Researcher: The target is a bacterial CdiA-CT RNase A domain-containing protein, possibly just one domain of it: MPITVAGDDLNVKSVDWDHLLTQHGLEGCNAAMTSGWQRKSKWYDAKGEEGIKEEVNRAFDMFRQHAKQQGTVTLQQDGDGRSVVDVDVQEAVGTGLSGSQTTHVRLVLEVKHSGDTHIVTAFPL

The starting design is a 63-residue minibinder: QKYTVYIDDESLQYMIGEAAIEDENGNVTVESLPLYDVPKEKRKEAFIKFLKEQGYDAEEYNQ

The two are predicted to dock like this:
Amino acid sequence: MPITVAGDDLNVKSVDWDHLLTQHGLEGCNAAMTSGWQRKSKWYDAKGEEGIKEEVNRAFDMFRQHAKQQGTVTLQQDGDGRSVVDVDVQEAVGTGLSGSQTTHVRLVLEVKHSGDTHIVTAFPL
Amino acid sequence: QKYTVYIDDESLQYMIGEAAIEDENGNVTVESLPLYDVPKEKRKEAFIKFLKEQGYDAEEYNQ
């Protein structure tokens, strides 16, 4: 069931930072490939955890500004009320699943009709 | 041709399943499938079926 919200109402209520940083940002995703480790997209972490948080927040702000420019946004939802938004932040943020550098961020969101948003995870695409 | 298929199990928790497909020469491609209409517990089975239909039939699917 799609959800439609006013761009002006979009706001971040919470972010699952522990999940996001564990899965894509720190040593977990860089584990050796010697035993068939699952390939993951990875944030560049040269500026540490704070740098990754800045990129995530910037990606959401760009999504929000686009939605405000359009007035409303309509998002597809899965059975848990989660939506996916892909944002080009126009600077290299990390490597995608292929291992290639990317400027694109995927946001996994839970958006309420109020516009209150939980960021479930975010990663380079 | 033999493939090593790495399904991103985290992606199966969200709307769009993704897998990295590595061929015998080490070339990697990414396959994606929207799964928002599939119950979470059935998504991996559906995605493996899709990958086999695309020709990526592997003896095992890694994560």

How does it sit?

Modeller: The structures here are computed, so every binding effect is a prediction rather than a measurement. Binder Tyr14 and Met15 lie against target strands carrying Arg82, Val84 and Val120, while binder Glu10 hydrogen-bonds to target His19 and His24. Salt bridges surround them: binder Asp8 and Glu10 to target Lys40, Glu18 to target Arg106, Glu22 to target Arg39, and Arg43 to target Asp78. Each round edits the parent, the best binder so far.

Researcher: Loop residue Tyr14 rests on target Arg82, Val108, Val120 and Thr121, and strand residue Glu18 pairs with target Arg106. Can I order tyrosine 14 to phenylalanine with glutamate 18 to alanine without losing binding?

Modeller: No, predicted binding drops, and no reliable pose emerges. Losing either the hydroxyl or the salt bridge could be responsible.

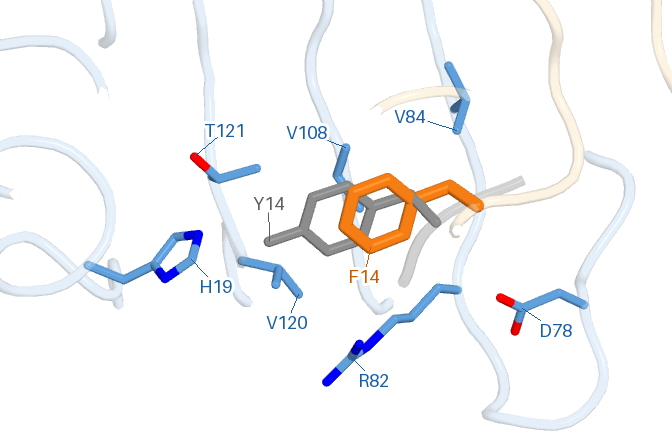
Tyrosine 14 to phenylalanine near target His19, Val108 and Val120, with the old side chain gray, the new orange and target residues blue. Throughout, dashed lines are the polar contacts of just the one model drawn; the text follows the consensus of the predictions, so the two can differ.

Researcher: Glu10, in the first helix, engages target His19, His24 and Lys40, and strand residue Glu22 reaches target Arg39. What happens with glutamate 10 to isoleucine and glutamate 22 to glutamine?

Modeller: Computed affinity falls, and the binder's placement becomes uncertain. Both edits remove acids facing basic residues, which probably weakens the attraction.

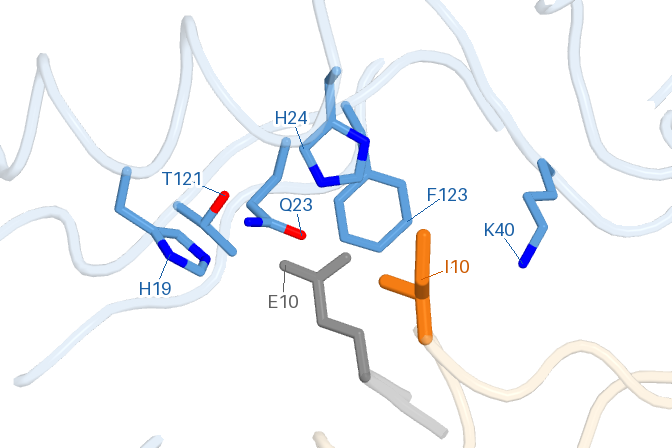
Glutamate 10 to isoleucine near target His19, His24 and Lys40.

Researcher: Strand residue Tyr6 grazes target Gln38 and Arg39, while helical Asp9 has no lasting partner. How do you rate tyrosine 6 to glutamate with aspartate 9 to glutamine?

Modeller: Null, by prediction, so the parent stays. Glu6 forms a salt bridge with target Arg39 and Gln9 brushes target Gln38, but binder Lys40 stops packing against target Asp80. These changes may cancel.

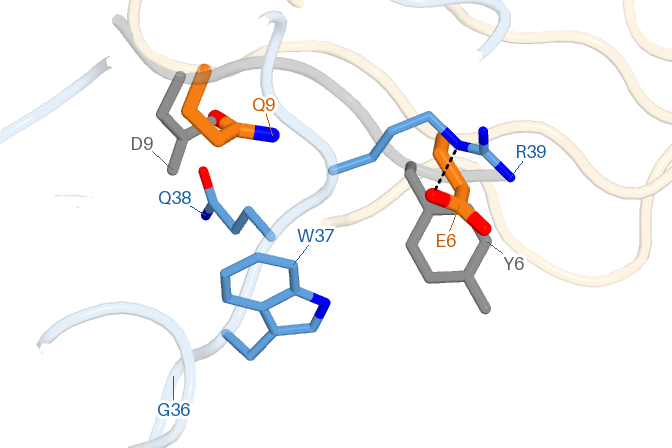
Tyrosine 6 to glutamate and aspartate 9 to glutamine near target Gln38 and Arg39.

Researcher: Strand residue Ala19 just reaches target Leu97, and terminal Gln63 skims target Gly36. Is alanine 19 to valine with glutamine 63 to lysine worth pursuing?

Modeller: No, it is predicted to bind far worse, with no dependable pose. Position 19 may lack room for branching, though such faint contacts explain little.

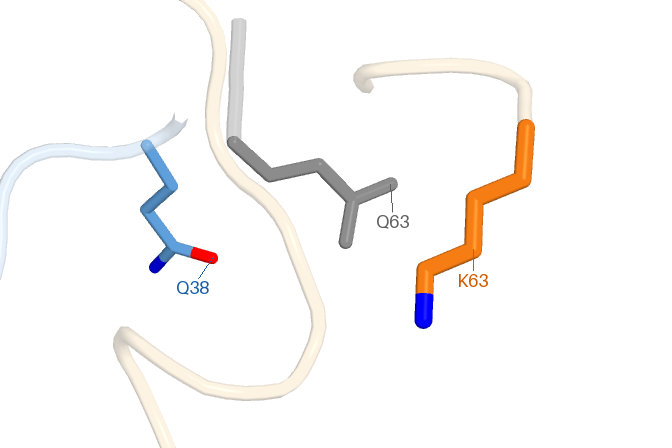
Glutamine 63 to lysine near target Gln38, overlaid on the parent's pose.

Researcher: Loop residue Met15 spans target Gln76, Asp78, Arg82, Ser83 and Val84, while strand residue Gly17 has no stable contact. How does methionine 15 to proline with glycine 17 to alanine stack up?

Modeller: Far ahead in predicted binding, and it becomes the parent. Pro15 keeps only target Asp78, and Tyr14 leaves target Arg82. However, binder Tyr36 now meets target Gln76 and Gln77 and hydrogen-bonds to the target's Val84 backbone. Compact proline may make room for that tyrosine, and both edits could stiffen the chain.

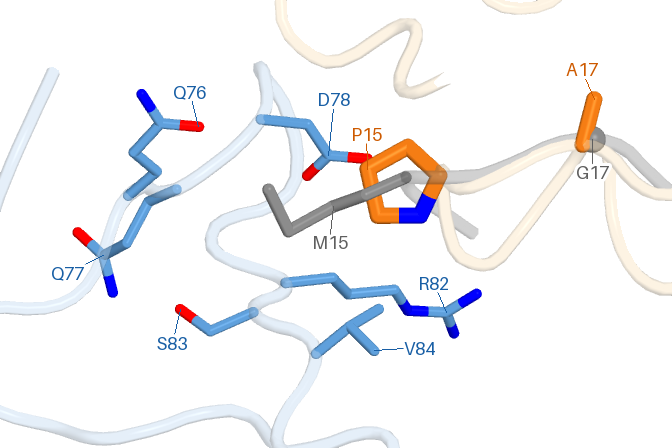
Methionine 15 to proline and glycine 17 to alanine near target Gln76, Asp78 and Val84.

Researcher: Strand residue Val28 leans on target Ser98, and helical Arg43 pairs with target Asp78. Good or bad: valine 28 to proline with arginine 43 to phenylalanine?

Modeller: Bad, with a large predicted loss and no trustworthy pose. Proline lacks the backbone hydrogen used in strand pairing, and phenylalanine cannot form a salt bridge. Either could matter.

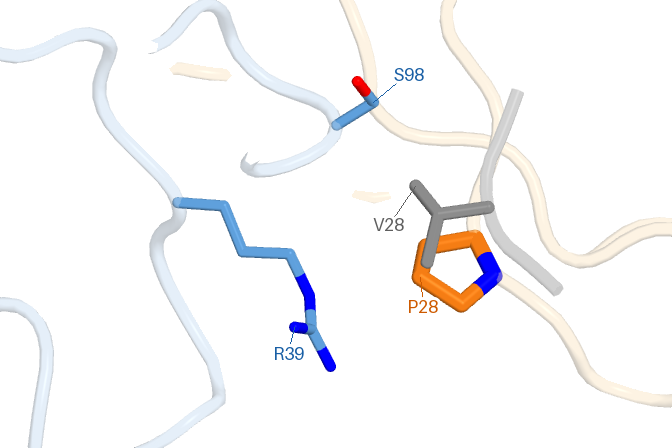
Valine 28 to proline near target Arg39 and Ser98.

Researcher: Helical Gln13 hydrogen-bonds through its backbone to target Arg82, and strand residue Ile16 covers target Val84 and Arg106. Can I safely order glutamine 13 to methionine with isoleucine 16 to aspartate?

Modeller: No, binding is expected to drop. Met13 keeps the backbone bond, Glu10 adds packing against target His19, and Asp16 gains a salt bridge to target Arg106 but loses Val84. The charge pair apparently cannot replace that hydrophobic contact.

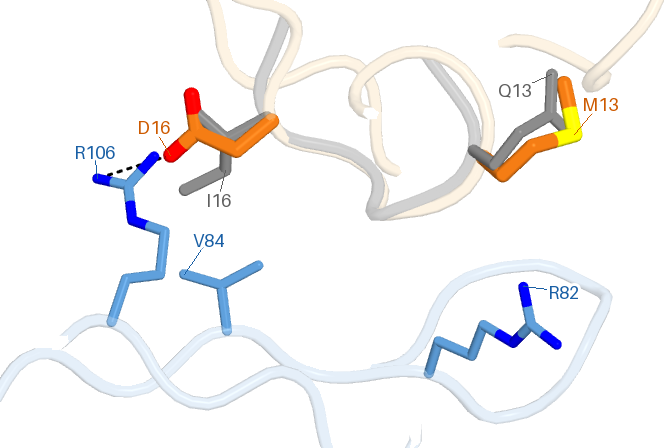
Isoleucine 16 to aspartate and glutamine 13 to methionine near target Arg82, Val84 and Arg106.

Researcher: Pro15 touches target Asp78, and Gln63 now has no steady partner. What happens with proline 15 to methionine and glutamine 63 to asparagine?

Modeller: Modelled affinity falls. Asn63 stays unengaged and Met15 recovers its broad contacts, but Tyr36 loses target Gln76, Gln77 and Val84. Since Ala17 remains, this supports proline as the reason the tyrosine fits.

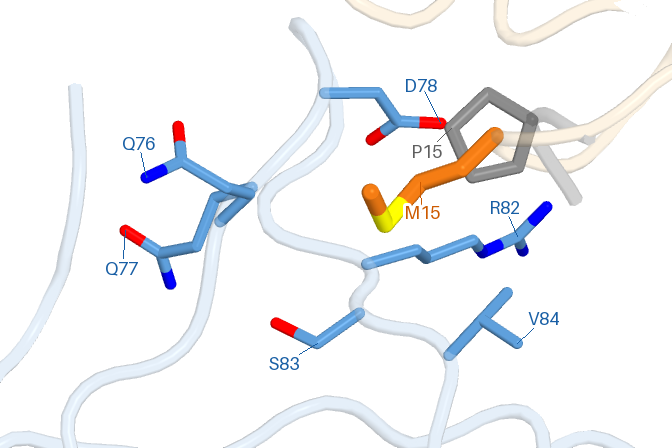
Proline 15 to methionine near target Gln76, Gln77 and Val84.

Researcher: Ile16 sits against target Val84 and Arg106, and Val28 against target Ser98. Rate isoleucine 16 to leucine with valine 28 to isoleucine.

Modeller: Negative, the prediction says. Both keep their partners, although binder Lys40 loses its packing against target Asp80. Side-chain shape may matter, but the contacts offer no clear explanation.

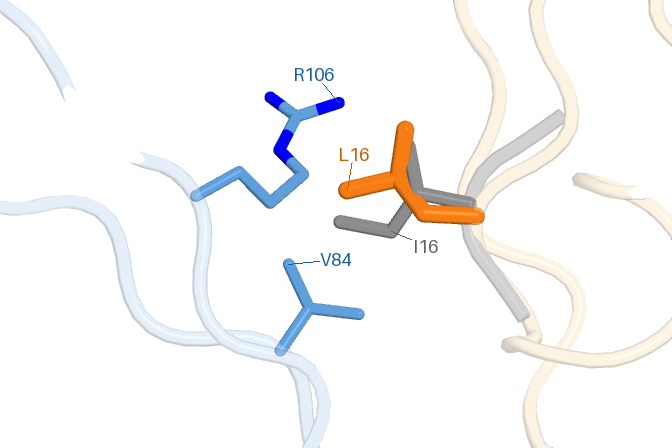
Isoleucine 16 to leucine near target Val84 and Arg106.

Researcher: Glu10 contacts target His19, Gln23, His24 and Lys40, while loop residue Tyr36 holds target Gln76 through Asp78 and Val84. Is glutamate 10 to arginine with tyrosine 36 to histidine worth pursuing?

Modeller: No, computed binding is far worse and the pose unresolved. Arginine probably repels target Lys40, and histidine may be too short for tyrosine's hydrogen bond.

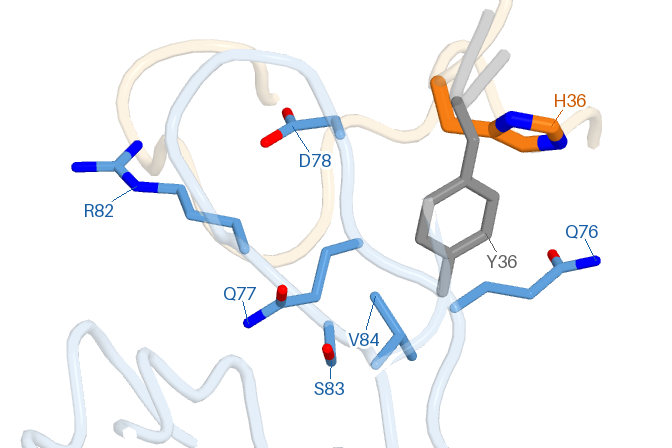
Tyrosine 36 to histidine near target Gln76, Asp78 and Val84, overlaid on the parent's pose.

Researcher: With Glu10 in that same polar site and Ala19 grazing target Leu97, how does glutamate 10 to glutamine with alanine 19 to isoleucine compare with the parent?

Modeller: Far behind in predicted binding, without a settled pose. The lost charge may hurt, and this is another large drop involving a bulkier residue 19.

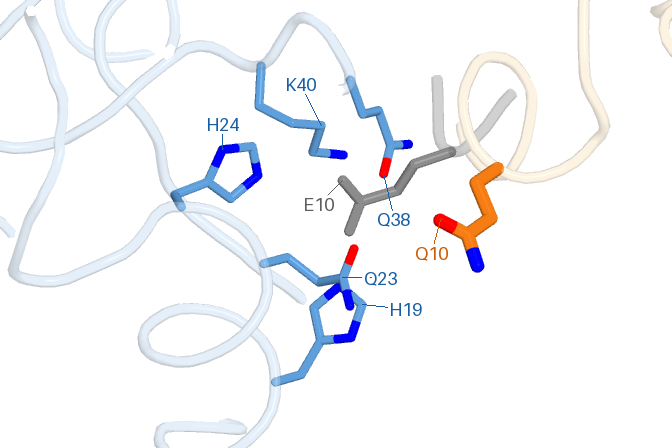
Glutamate 10 to glutamine near target His19, His24 and Lys40, overlaid on the parent's pose.

Researcher: Neither loop residue Lys2 nor strand residue Glu31 consistently touches the target. Good or bad: lysine 2 to glycine with glutamate 31 to leucine?

Modeller: Good: predicted binding improves, and this becomes the parent. Neither new residue engages the target, though Pro15 gains packing against target Val84. The effect may be indirect, through the binder's fold, and neither edit can be credited alone.

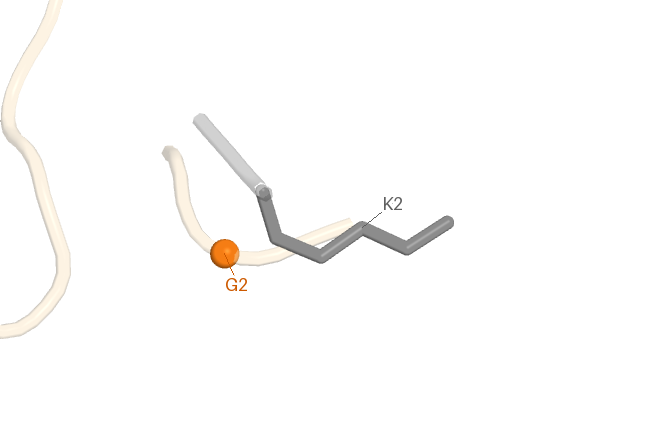
Lysine 2 to glycine, with no target residue close enough to draw.

Researcher: Tyr6 now rests on target Arg39, and Glu10 retains target His19, Gln23, His24 and Lys40. Can I order tyrosine 6 to aspartate with glutamate 10 to glutamine without worry?

Modeller: No, expected binding drops. Asp6 meets target Gln38 and hydrogen-bonds to the target's Arg39 backbone, but Gln10 keeps only target Gln23, and Tyr14 loses target Val120. The polar network seems to need glutamate's carboxylate.

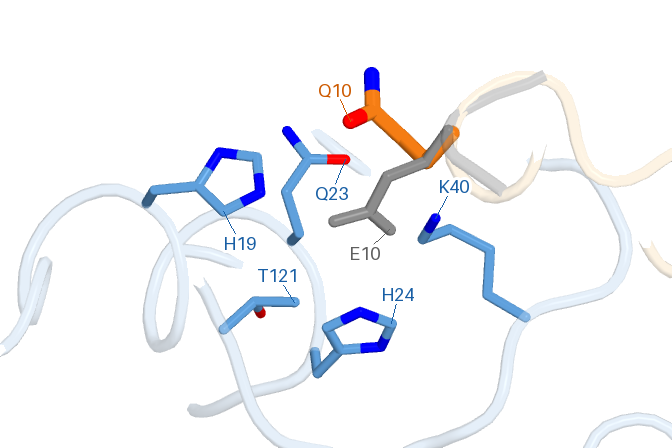
Glutamate 10 to glutamine near target His19, Gln23, His24 and Lys40.

Researcher: Loop residue Asp8 pairs with target Lys40, and Tyr36 still holds target Gln76 through Asp78 and Val84. What happens with aspartate 8 to methionine and tyrosine 36 to aspartate?

Modeller: Predicted affinity falls sharply, leaving no credible pose. Likely costs are the missing salt bridge, the missing ring and a new acid near target Asp78.

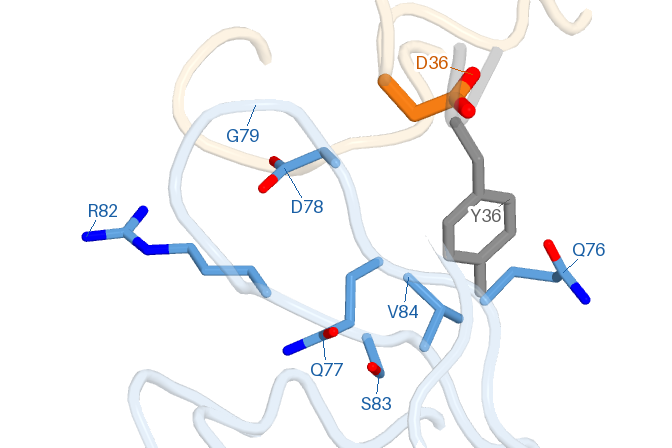
Tyrosine 36 to aspartate near target Gln76, Asp78 and Val84.

Researcher: Ile16 contacts target Val84 and Arg106, and Ala20, on the same strand, now touches target Arg39. Rate isoleucine 16 to tyrosine with alanine 20 to serine.

Modeller: Negative for computed affinity. Tyr16 keeps both partners, while Ser20 shifts to target Leu97. The ring may fit less well, but the contacts leave the cause open.

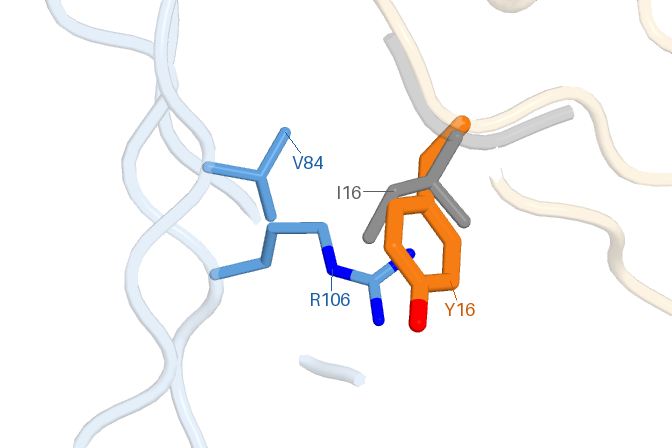
Isoleucine 16 to tyrosine near target Val84 and Arg106.

Researcher: Ile16 has those same partners, while Glu18 lies against target Leu97 and pairs with target Arg106. Is isoleucine 16 to phenylalanine with glutamate 18 to arginine worth pursuing?

Modeller: No, modelled binding is much weaker. Phe16 retains only target Val84. Arg18 hydrogen-bonds to target Ser41 and contacts target Leu97 and Phe123, but replacing the salt bridge with a like charge probably outweighs those contacts.

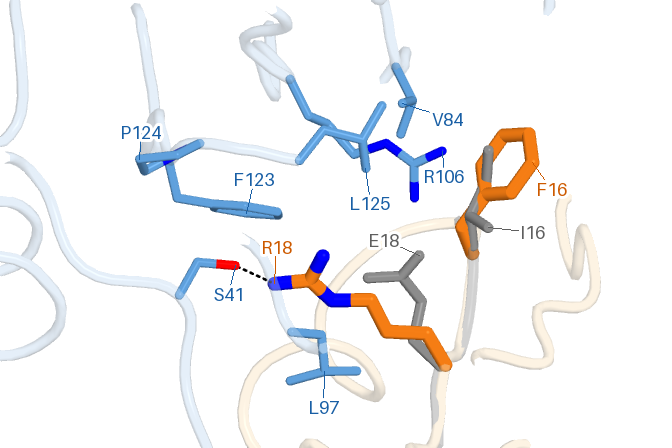
Glutamate 18 to arginine and isoleucine 16 to phenylalanine near target Val84, Leu97, Arg106 and Phe123.

Researcher: Gln13's backbone bonds to target Arg82, and Pro15 now nestles against target Asp78 and Arg82 through Val84. How does glutamine 13 to glutamate with proline 15 to glycine stack up?

Modeller: Far behind the parent, by prediction. Glu13 merely brushes target Asp78 and Arg82, and Gly15 only grazes that aspartate. Tyr14 regains target Arg82, but Tyr36 loses target Gln77 and its bond to Val84. Flexible glycine plausibly loosens the loop.

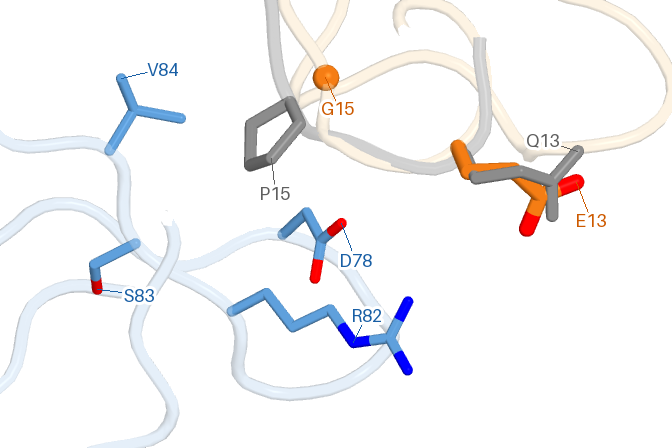
Proline 15 to glycine and glutamine 13 to glutamate near target Asp78, Arg82 and Val84.

Researcher: Which design is best overall?

Modeller: The one carrying lysine 2 to glycine, methionine 15 to proline, glycine 17 to alanine and glutamate 31 to leucine. It is predicted to bind far better than the start, with a confidently modelled interface: QGYTVYIDDESLQYPIAEAAIEDENGNVTVLSLPLYDVPKEKRKEAFIKFLKEQGYDAEEYNQ

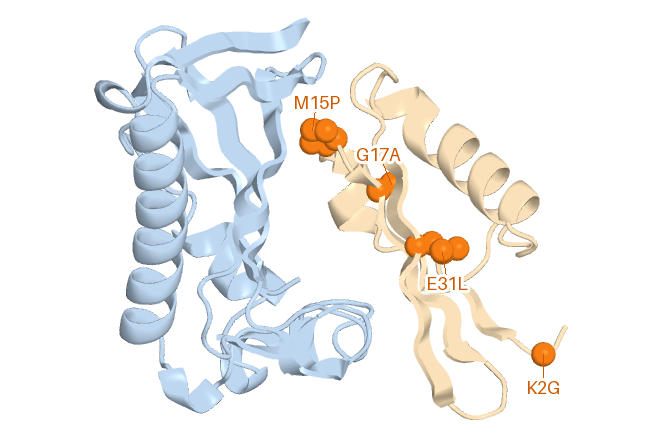
The final complex, with the target pale blue, the binder pale orange and side chains that differ from the start as orange spheres.

Researcher: What does this target want from a binder?

Modeller: The predictions favor a compact, rigid proline at 15 and a tyrosine at 36 that reaches the backbone of target Val84. Beside them, they favor Tyr14 against target Val108, Val120 and Thr121, and hydrophobic Ile16 against target Val84 and Arg106.

Around that center they favor complementary charges: Glu10 for the target's histidines and Lys40, supported by Asp8, then Glu18 for target Arg106, Glu22 for target Arg39 and Arg43 for target Asp78.

They disfavor removing or reversing those charges, shrinking Tyr36, replacing Ile16, enlarging Ala19, putting proline at 28, or using methionine or glycine at 15. Because the edits come in pairs, each single-position preference remains an inference.